# Fitting a nanobody to a Clostridium thioredoxin

Target, thioredoxin from Clostridium: MVKDIFDSNFKEEVLECDKPVVVEFFATWCPHCKALAPVLEKVSEETEGVKFVRMDIDQNLESVRRFNIESTPTLIIFENGEIVDANIGFLPRRQLVDFIQANI

Starting binder, a 114-residue nanobody: QVQLVETGGGLVQPGGSLRLSCTASGFTLSGKMVTWYRQAPGKQRELVAVIVGSRDSTNYTDSVRGRFTISRDNTKNMVYLQMNSLKPEDTAVYYCNVADIPSWGQGTQVTVSS

A model of the two together, with the target as the first chain:
């Protein structure tokens, strides 16, 4: 399950989470984000011990500015409140799984 | 006091090489998400290359893939951008930025001209 989150709860949902958190920055108008959505949802159901969330860049300007998000999709992995990895751009399923598994 | 300083720019002929450096003071670059951007006159700033995490994972924009290499030296607290096979369209001011650190340097000018 990939939960939609917002600037108002980013700290609680991401920074204070004691599991690794995969954050997708997306836009509703972005074709690559639309293509990634079902893949990310499936991977989220198959991956234990990892929290999956997403943030709409048009609704979350504080986080967009904070992490300087200039393209979508962008995936950032947090662990213990720190950024541990990121991927800029679309990932096919195999590469997405590899990206996540390398960081848990 | 947090600062980022870009160095290494200059005038170079097409096909030439330059190495840019991003030096941080007031914080460490180790593990951080560090991005090189560039901005040509009258154009929007664009992402060039990213290095992130303890494994130094890298990403590049398509126009520089295979020609530019981003790297990090944690002992010197520096991030580099090695630019090879330079083209006139690479002419820009280059900036480094660190995610979650609200600071920008003045950038370093790269000019590729015959």
């Amino acid at each position: 399950m990939v939960k939609d989150i917002f600037d108002s709860n980013f700290k609680e949902e991401v920074l204070e989470c004691d599991k690794p958190v995969v954050v997708e920055f997306f836009a509703t108008w972005c074709p690559h984000c639309k293509a990634l959505a079902p893949v990310l949802e499936k991977v989220s159901e198959e991956t234990e011990g990892v929290k999956f969330v997403r943030m709409d860049i048009d609704q979350n300007l504080e986080s967009v500015r904070r992490f300087n998000i200039e393209s979508t999709p962008t995936l950032i992995i947090f662990e213990n409140g720190e950024i541990v990895d990121a991927n800029i751009g679309f990932l096919p399923r195999r590469q997405l799984v590899d990206f996540i598994q390398a960081n848990i | 006091q947090v600062q980022l300083v870009e160095t290494g720019g200059g005038l170079v002929q097409p096909g030439g090489s330059l190495r840019l450096s991003c030096t941080a003071s007031g914080f460490t670059l180790s593990g951080k998400m560090v991005t090189w951007y560039r901005q040509a006159p009258g154009k929007q700033r664009e992402l060039v290359a990213v290095i992130v995490g303890s494994r130094d994972s890298t990403n590049y924009t398509d126009s520089v893939r295979g020609r530019f290499t981003i790297s990090r030296d944690n002992t010197k607290n520096m991030v580099y951008l090695q630019m090879n096979s330079l083209k006139p369209e690479d002419t820009a001011v280059y900036y480094c930025n660190v995610a979650d650190i609200p600071s920008w340097g003045q950038g370093t000018q790269v000019t590729v001209s015959s």

The site combines a target strand running from I83 to I88, nearby I76, helix residues R66, F67, A102 and N103, and a loop carrying N68, E70 and S71. Numbering is sequential along each chain, rather than following an antibody scheme.

At the start, the nanobody's CDR1 and CDR2 lie against the strand, CDR3 meets the target's R66 and F67, and framework residues Y37, R45 and W104 cover the loop. Every structure here, and every gain, loss or tie, is calculated rather than measured. Each mutant is built on the best design so far and compared with it.

## Around the target's V84 and F67

G53→S, in the binder's CDR2, underperforms the starting design in silico. Glycine grazes the target's V84, while serine finds no lasting partner. A few contacts appear elsewhere, but the salt bridge from binder R55 to target D85 goes, as does the contact of binder M33 with target A86. Even a small side chain may disturb how this loop sits.

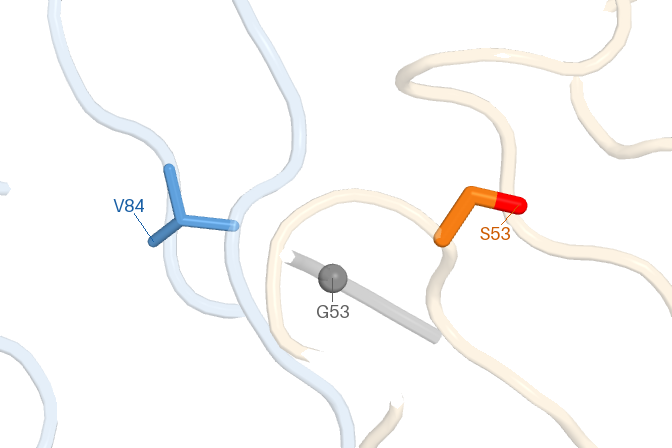
G53→S near the target's V84, with the old residue in gray, the new one in orange and the target in blue. Only one of the repeated predictions is pictured each time, with dashes for its possible hydrogen bonds; the discussion ignores those that don't recur across predictions.

D100→E, in CDR3, is predicted to be advantageous and is carried forward. Both acids form a salt bridge and a backbone hydrogen bond with the target's R66, and both rest against R66 and F67. Those unchanged contacts don't explain the gain, though glutamate's extra methylene may ease the reach to the arginine. Elsewhere, binder N59 picks up a hydrogen bond to target N87.

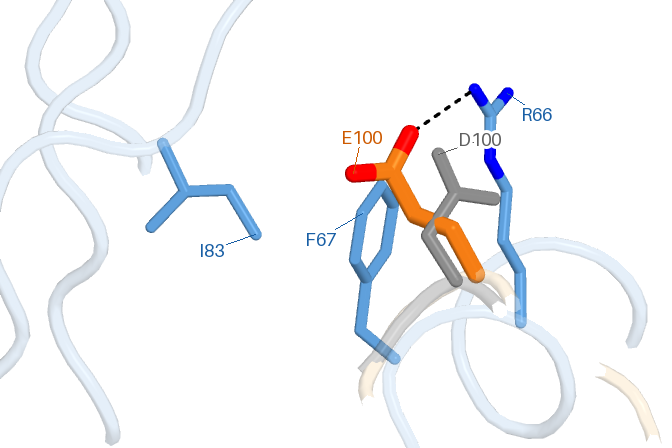
D100→E with the target's R66, F67 and I83.

In CDR1, M33→F is predicted to be very damaging. Methionine nestles against the target's I76, I83 and A86, and phenylalanine keeps only I76 and A86. The binder settles differently, losing the salt bridge from its R45 to target E70 and the hydrogen bond from its Y37 to the target's N68 backbone. A rigid ring seems a poor substitute for a flexible chain here.

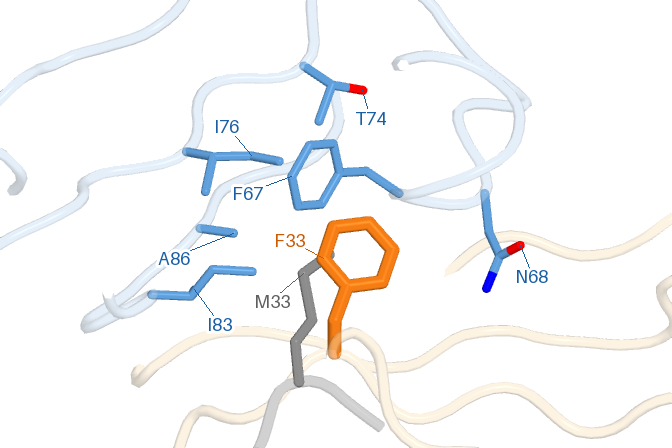
M33→F amid the target's F67, N68, T74, I76, I83 and A86.

The G53→R mutant underperforms badly in silico. Glycine lightly brushes the target's I83 and V84, but with arginine the binder cannot be placed reliably. Taken with serine, this suggests that the position has little room or needs glycine's backbone freedom.

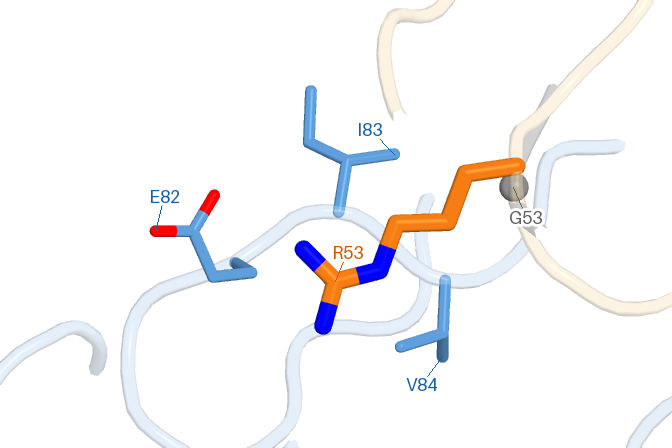
G53→R beside the target's E82, I83 and V84.

With A99→I in CDR3, the nanobody is predicted to bind much worse. Alanine touches the target's F67, and isoleucine touches both F67 and I83. An added hydrophobic contact doesn't account for such a drop, but the branched side chain may crowd a space that suits a methyl group.

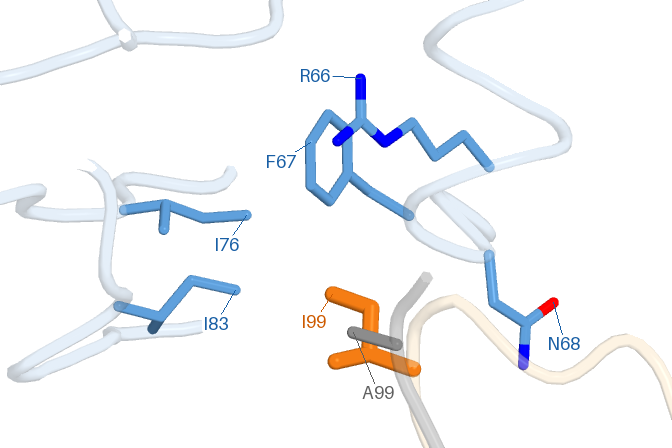
A99→I with the target's R66, F67, N68, I76 and I83.

M33→L underperforms in silico. Leucine keeps the target's I83 but lets go of I76 and A86. Like phenylalanine, it is hydrophobic yet covers only part of the patch, so methionine's slender, bendable shape probably matters.

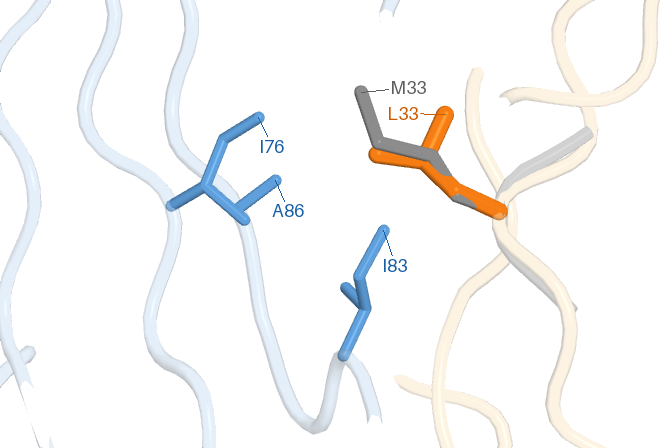
M33→L facing the target's I76, I83 and A86.

## The flanks at I88 and R66

N59→A, in CDR2, is predicted to do severe damage. Asparagine hydrogen-bonds to the target's N87 and leans on I88, whereas alanine retains only the I88 contact. The binder also moves, separating its M33 from target A86 and its Y37 from the target's N68 backbone. The lost hydrogen bond may have helped hold it in register.

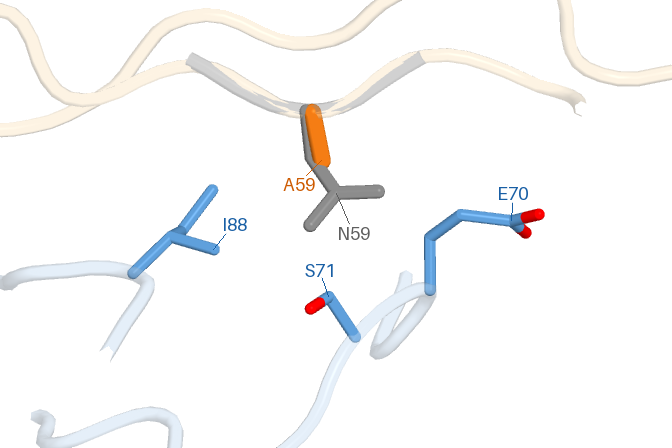
N59→A with the target's E70, S71 and I88, the old binder overlaid on the new pose.

Predicted binding is worse for E100→M. Methionine gives up both the salt bridge and the backbone hydrogen bond to the target's R66, turning to the hydrophobic L15, F67, F78 and I83. The binder repositions, and its M33 trades target I83 and A86 for F67. The new greasy contacts apparently cannot make up for the charge pair and the original seating.

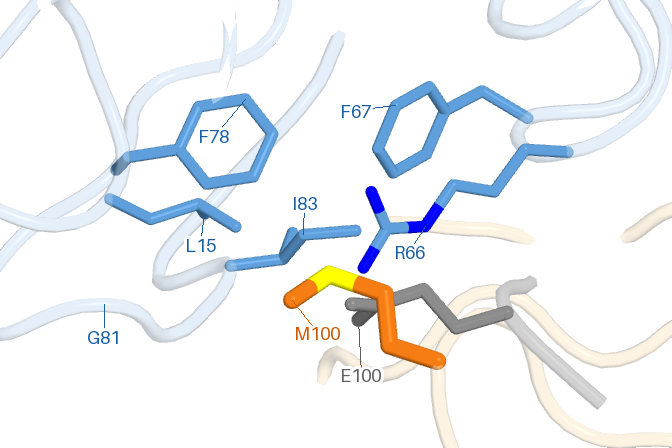
E100→M among the target's L15, R66, F67, F78, G81 and I83.

## CDR2 along the strand

R55→T is predicted to be damaging. Arginine forms a salt bridge with the target's D85 and hydrogen bonds to N103 and the A102 backbone, linking strand and helix. Threonine, short and uncharged, makes no consistent contact, which likely explains the loss.

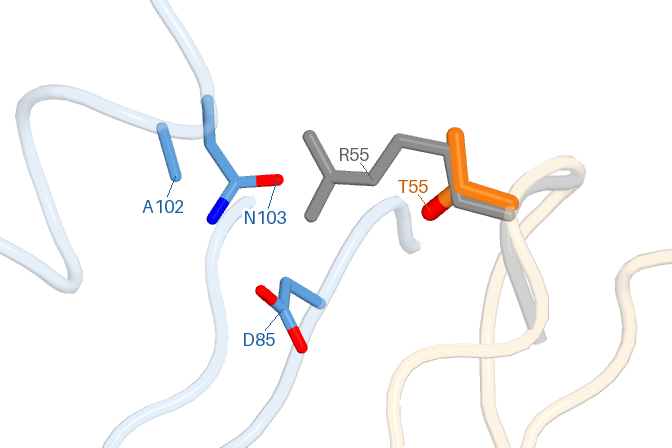
R55→T with the target's D85, A102 and N103.

Next door, S54→R is predicted to be tolerated, with about the same outcome, and is not kept. Serine has no regular partner on the target, and arginine only skims V84. The long side chain seems to find room without finding anything useful to hold.

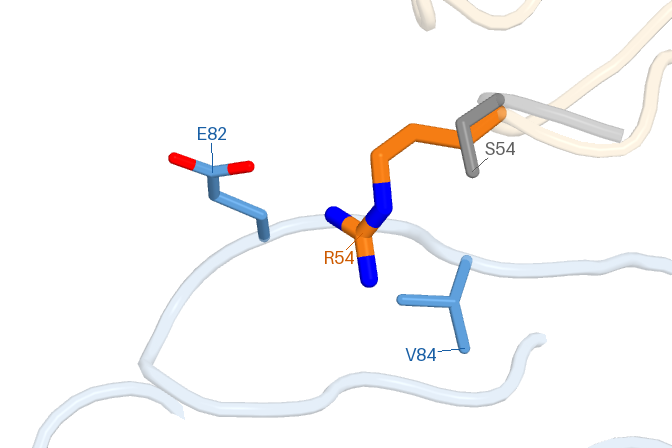
S54→R near the target's E82 and V84.

V52→H underperforms by a wide margin in silico. Valine sits against the target's I83 and D85, while the histidine mutant yields no dependable binding arrangement. A larger, polar ring plausibly fits poorly so close to the strand.

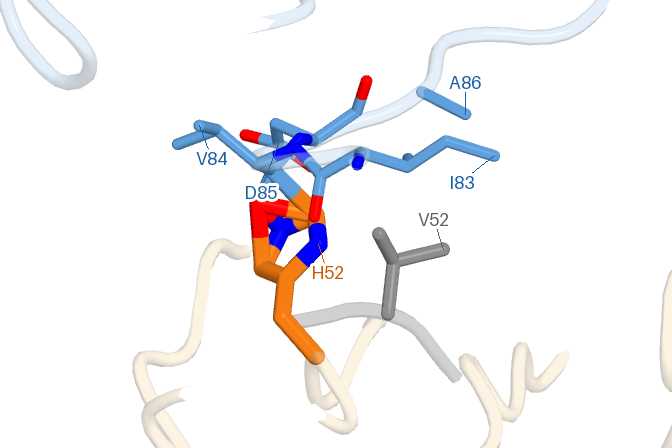
V52→H with the target's I83, V84, D85 and A86.

For V52→P, the prediction is also much worse binding. Again, valine's contacts with the target's I83 and D85 give way to an uncertain placement. Proline is close to valine in size but constrains the backbone and removes its NH, so compactness alone appears insufficient.

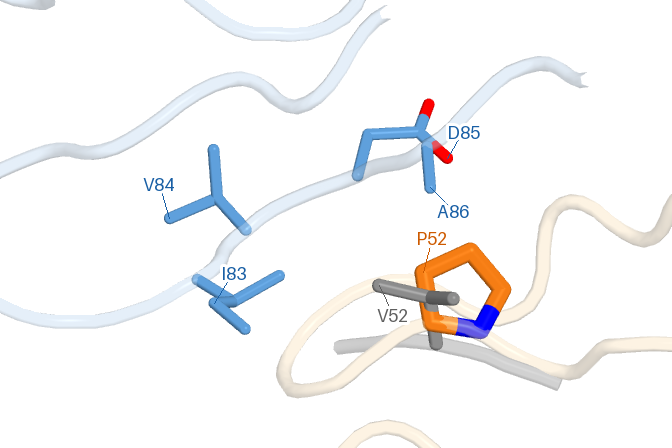
V52→P with the target's I83, V84, D85 and A86.

The N59→G mutant is predicted to bind worse. Glycine loses both the hydrogen bond to the target's N87 and the contact with I88. As with alanine, shortening this side chain appears costly, although the contacts don't explain why removing it altogether does less harm.

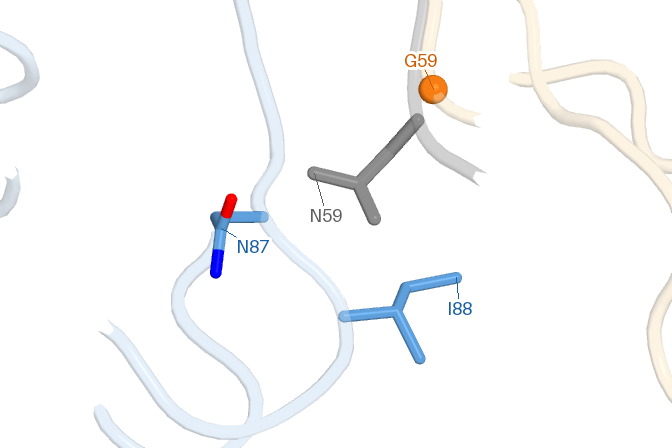
N59→G beside the target's N87 and I88.

S54→P outperforms the best design so far in silico and joins E100. Where serine made no stable contact, the proline ring rests on the target's V84, a closer fit than arginine managed. Proline may also stiffen the loop in a useful shape. Meanwhile, binder N59 switches its hydrogen bond from target N87 to the I88 backbone.

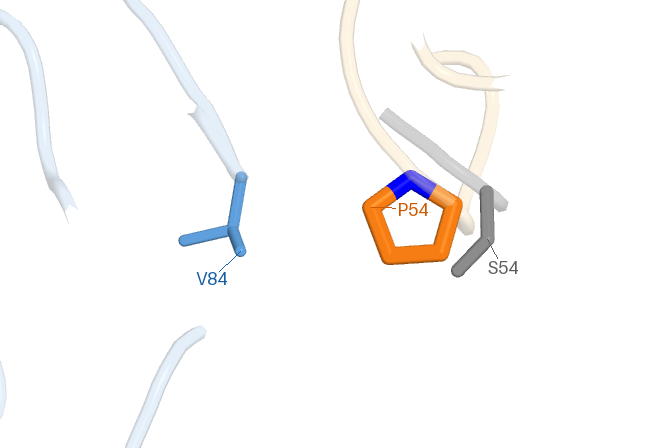
S54→P next to the target's V84.

N59→W is predicted to bind better and is kept alongside P54 and E100. Tryptophan preserves asparagine's hydrogen bond to the target's I88 backbone and adds packing against that residue. Indole offers both an NH donor and a broad nonpolar face, which may be why it suits a spot that alanine and glycine do not. Binder R55 also gains contact with target A102, while binder L47 and V52 lose touch with target I88 and A86, respectively.

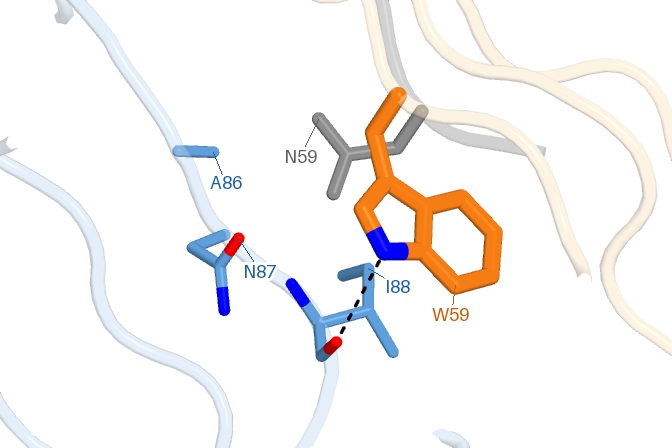
N59→W with the target's A86, N87 and I88.

## The helix contacts

R55→W is predicted to be highly damaging. Arginine pairs with the target's D85, lies against A102 and hydrogen-bonds to N103. With tryptophan, the complex has no trustworthy model. Bulk and a hydrogen-bond donor seem unable to stand in for the positive charge.

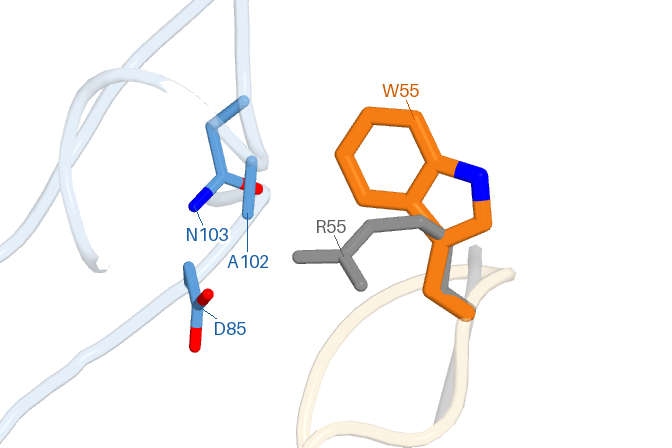
R55→W with the target's D85, A102 and N103, the mutant overlaid on the earlier design's pose.

R55→L, too, underperforms heavily in silico. Leucine cannot supply arginine's polar bonds to the target's D85 and N103, and the binder's position becomes uncertain. Threonine, tryptophan and leucine differ widely in shape but all lack a charge, pointing to the salt bridge as a likely anchor.

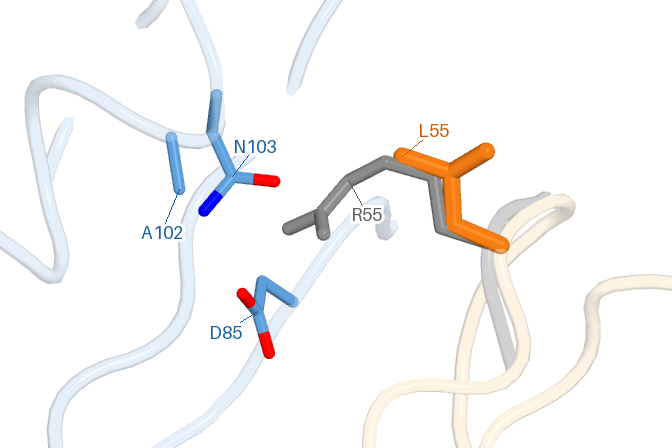
R55→L with the target's D85, A102 and N103, the mutant overlaid on the earlier design's pose.

E100→W leads to far worse predicted binding. Tryptophan keeps the backbone hydrogen bond to the target's R66, still touches R66 and F67, and reaches L15. But the salt bridge is gone, and binder N97 loses its hold on target N68. As with methionine, extra hydrophobic contact appears to be a poor trade for the acid.

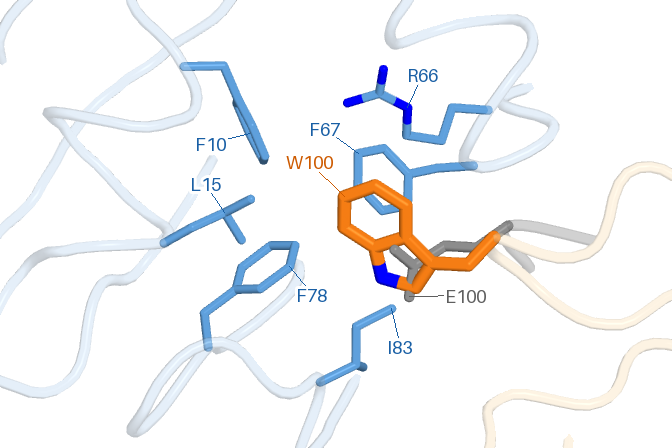
E100→W among the target's F10, L15, R66, F67, F78 and I83.

## The assembled interface

The best design overall carries S54→P, N59→W and D100→E. It far outperforms the starting nanobody in silico, and its interface is predicted with confidence.

Final sequence: QVQLVETGGGLVQPGGSLRLSCTASGFTLSGKMVTWYRQAPGKQRELVAVIVGPRDSTWYTDSVRGRFTISRDNTKNMVYLQMNSLKPEDTAVYYCNVAEIPSWGQGTQVTVSS

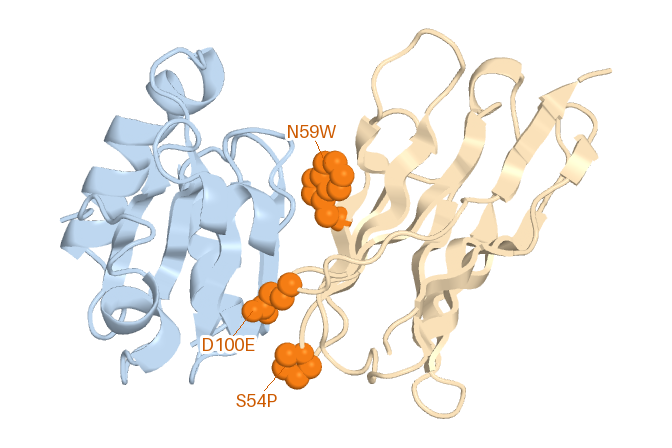
The final complex, with the target in pale blue, the binder in pale orange and the side chains that differ from the start as orange spheres.

## What this thioredoxin wants

The predictions favor charged partners on both sides of the site: binder R55 for the target's D85, and an acid at binder position 100, preferably glutamate, for the target's R66. Every uncharged replacement tried at either position is predicted to weaken binding.

Along the target's strand, they favor closely matched shapes: flexible M33 over I83 and A86, compact V52 against D85, P54 on V84, and W59 both covering I88 and hydrogen-bonding to its backbone. Binder G53 and A99 look best left small.

In the final model, the binder's Y37, R45, N97 and W104 also hold the target's N68 and E70, and its S57 bonds to D85. These positions are never mutated, so their preferences remain untested.

The changes to avoid, by these predictions, are adding bulk at binder positions 53 and 99, replacing M33 or V52, shortening residue 59, and exchanging a salt bridge for hydrophobic surface.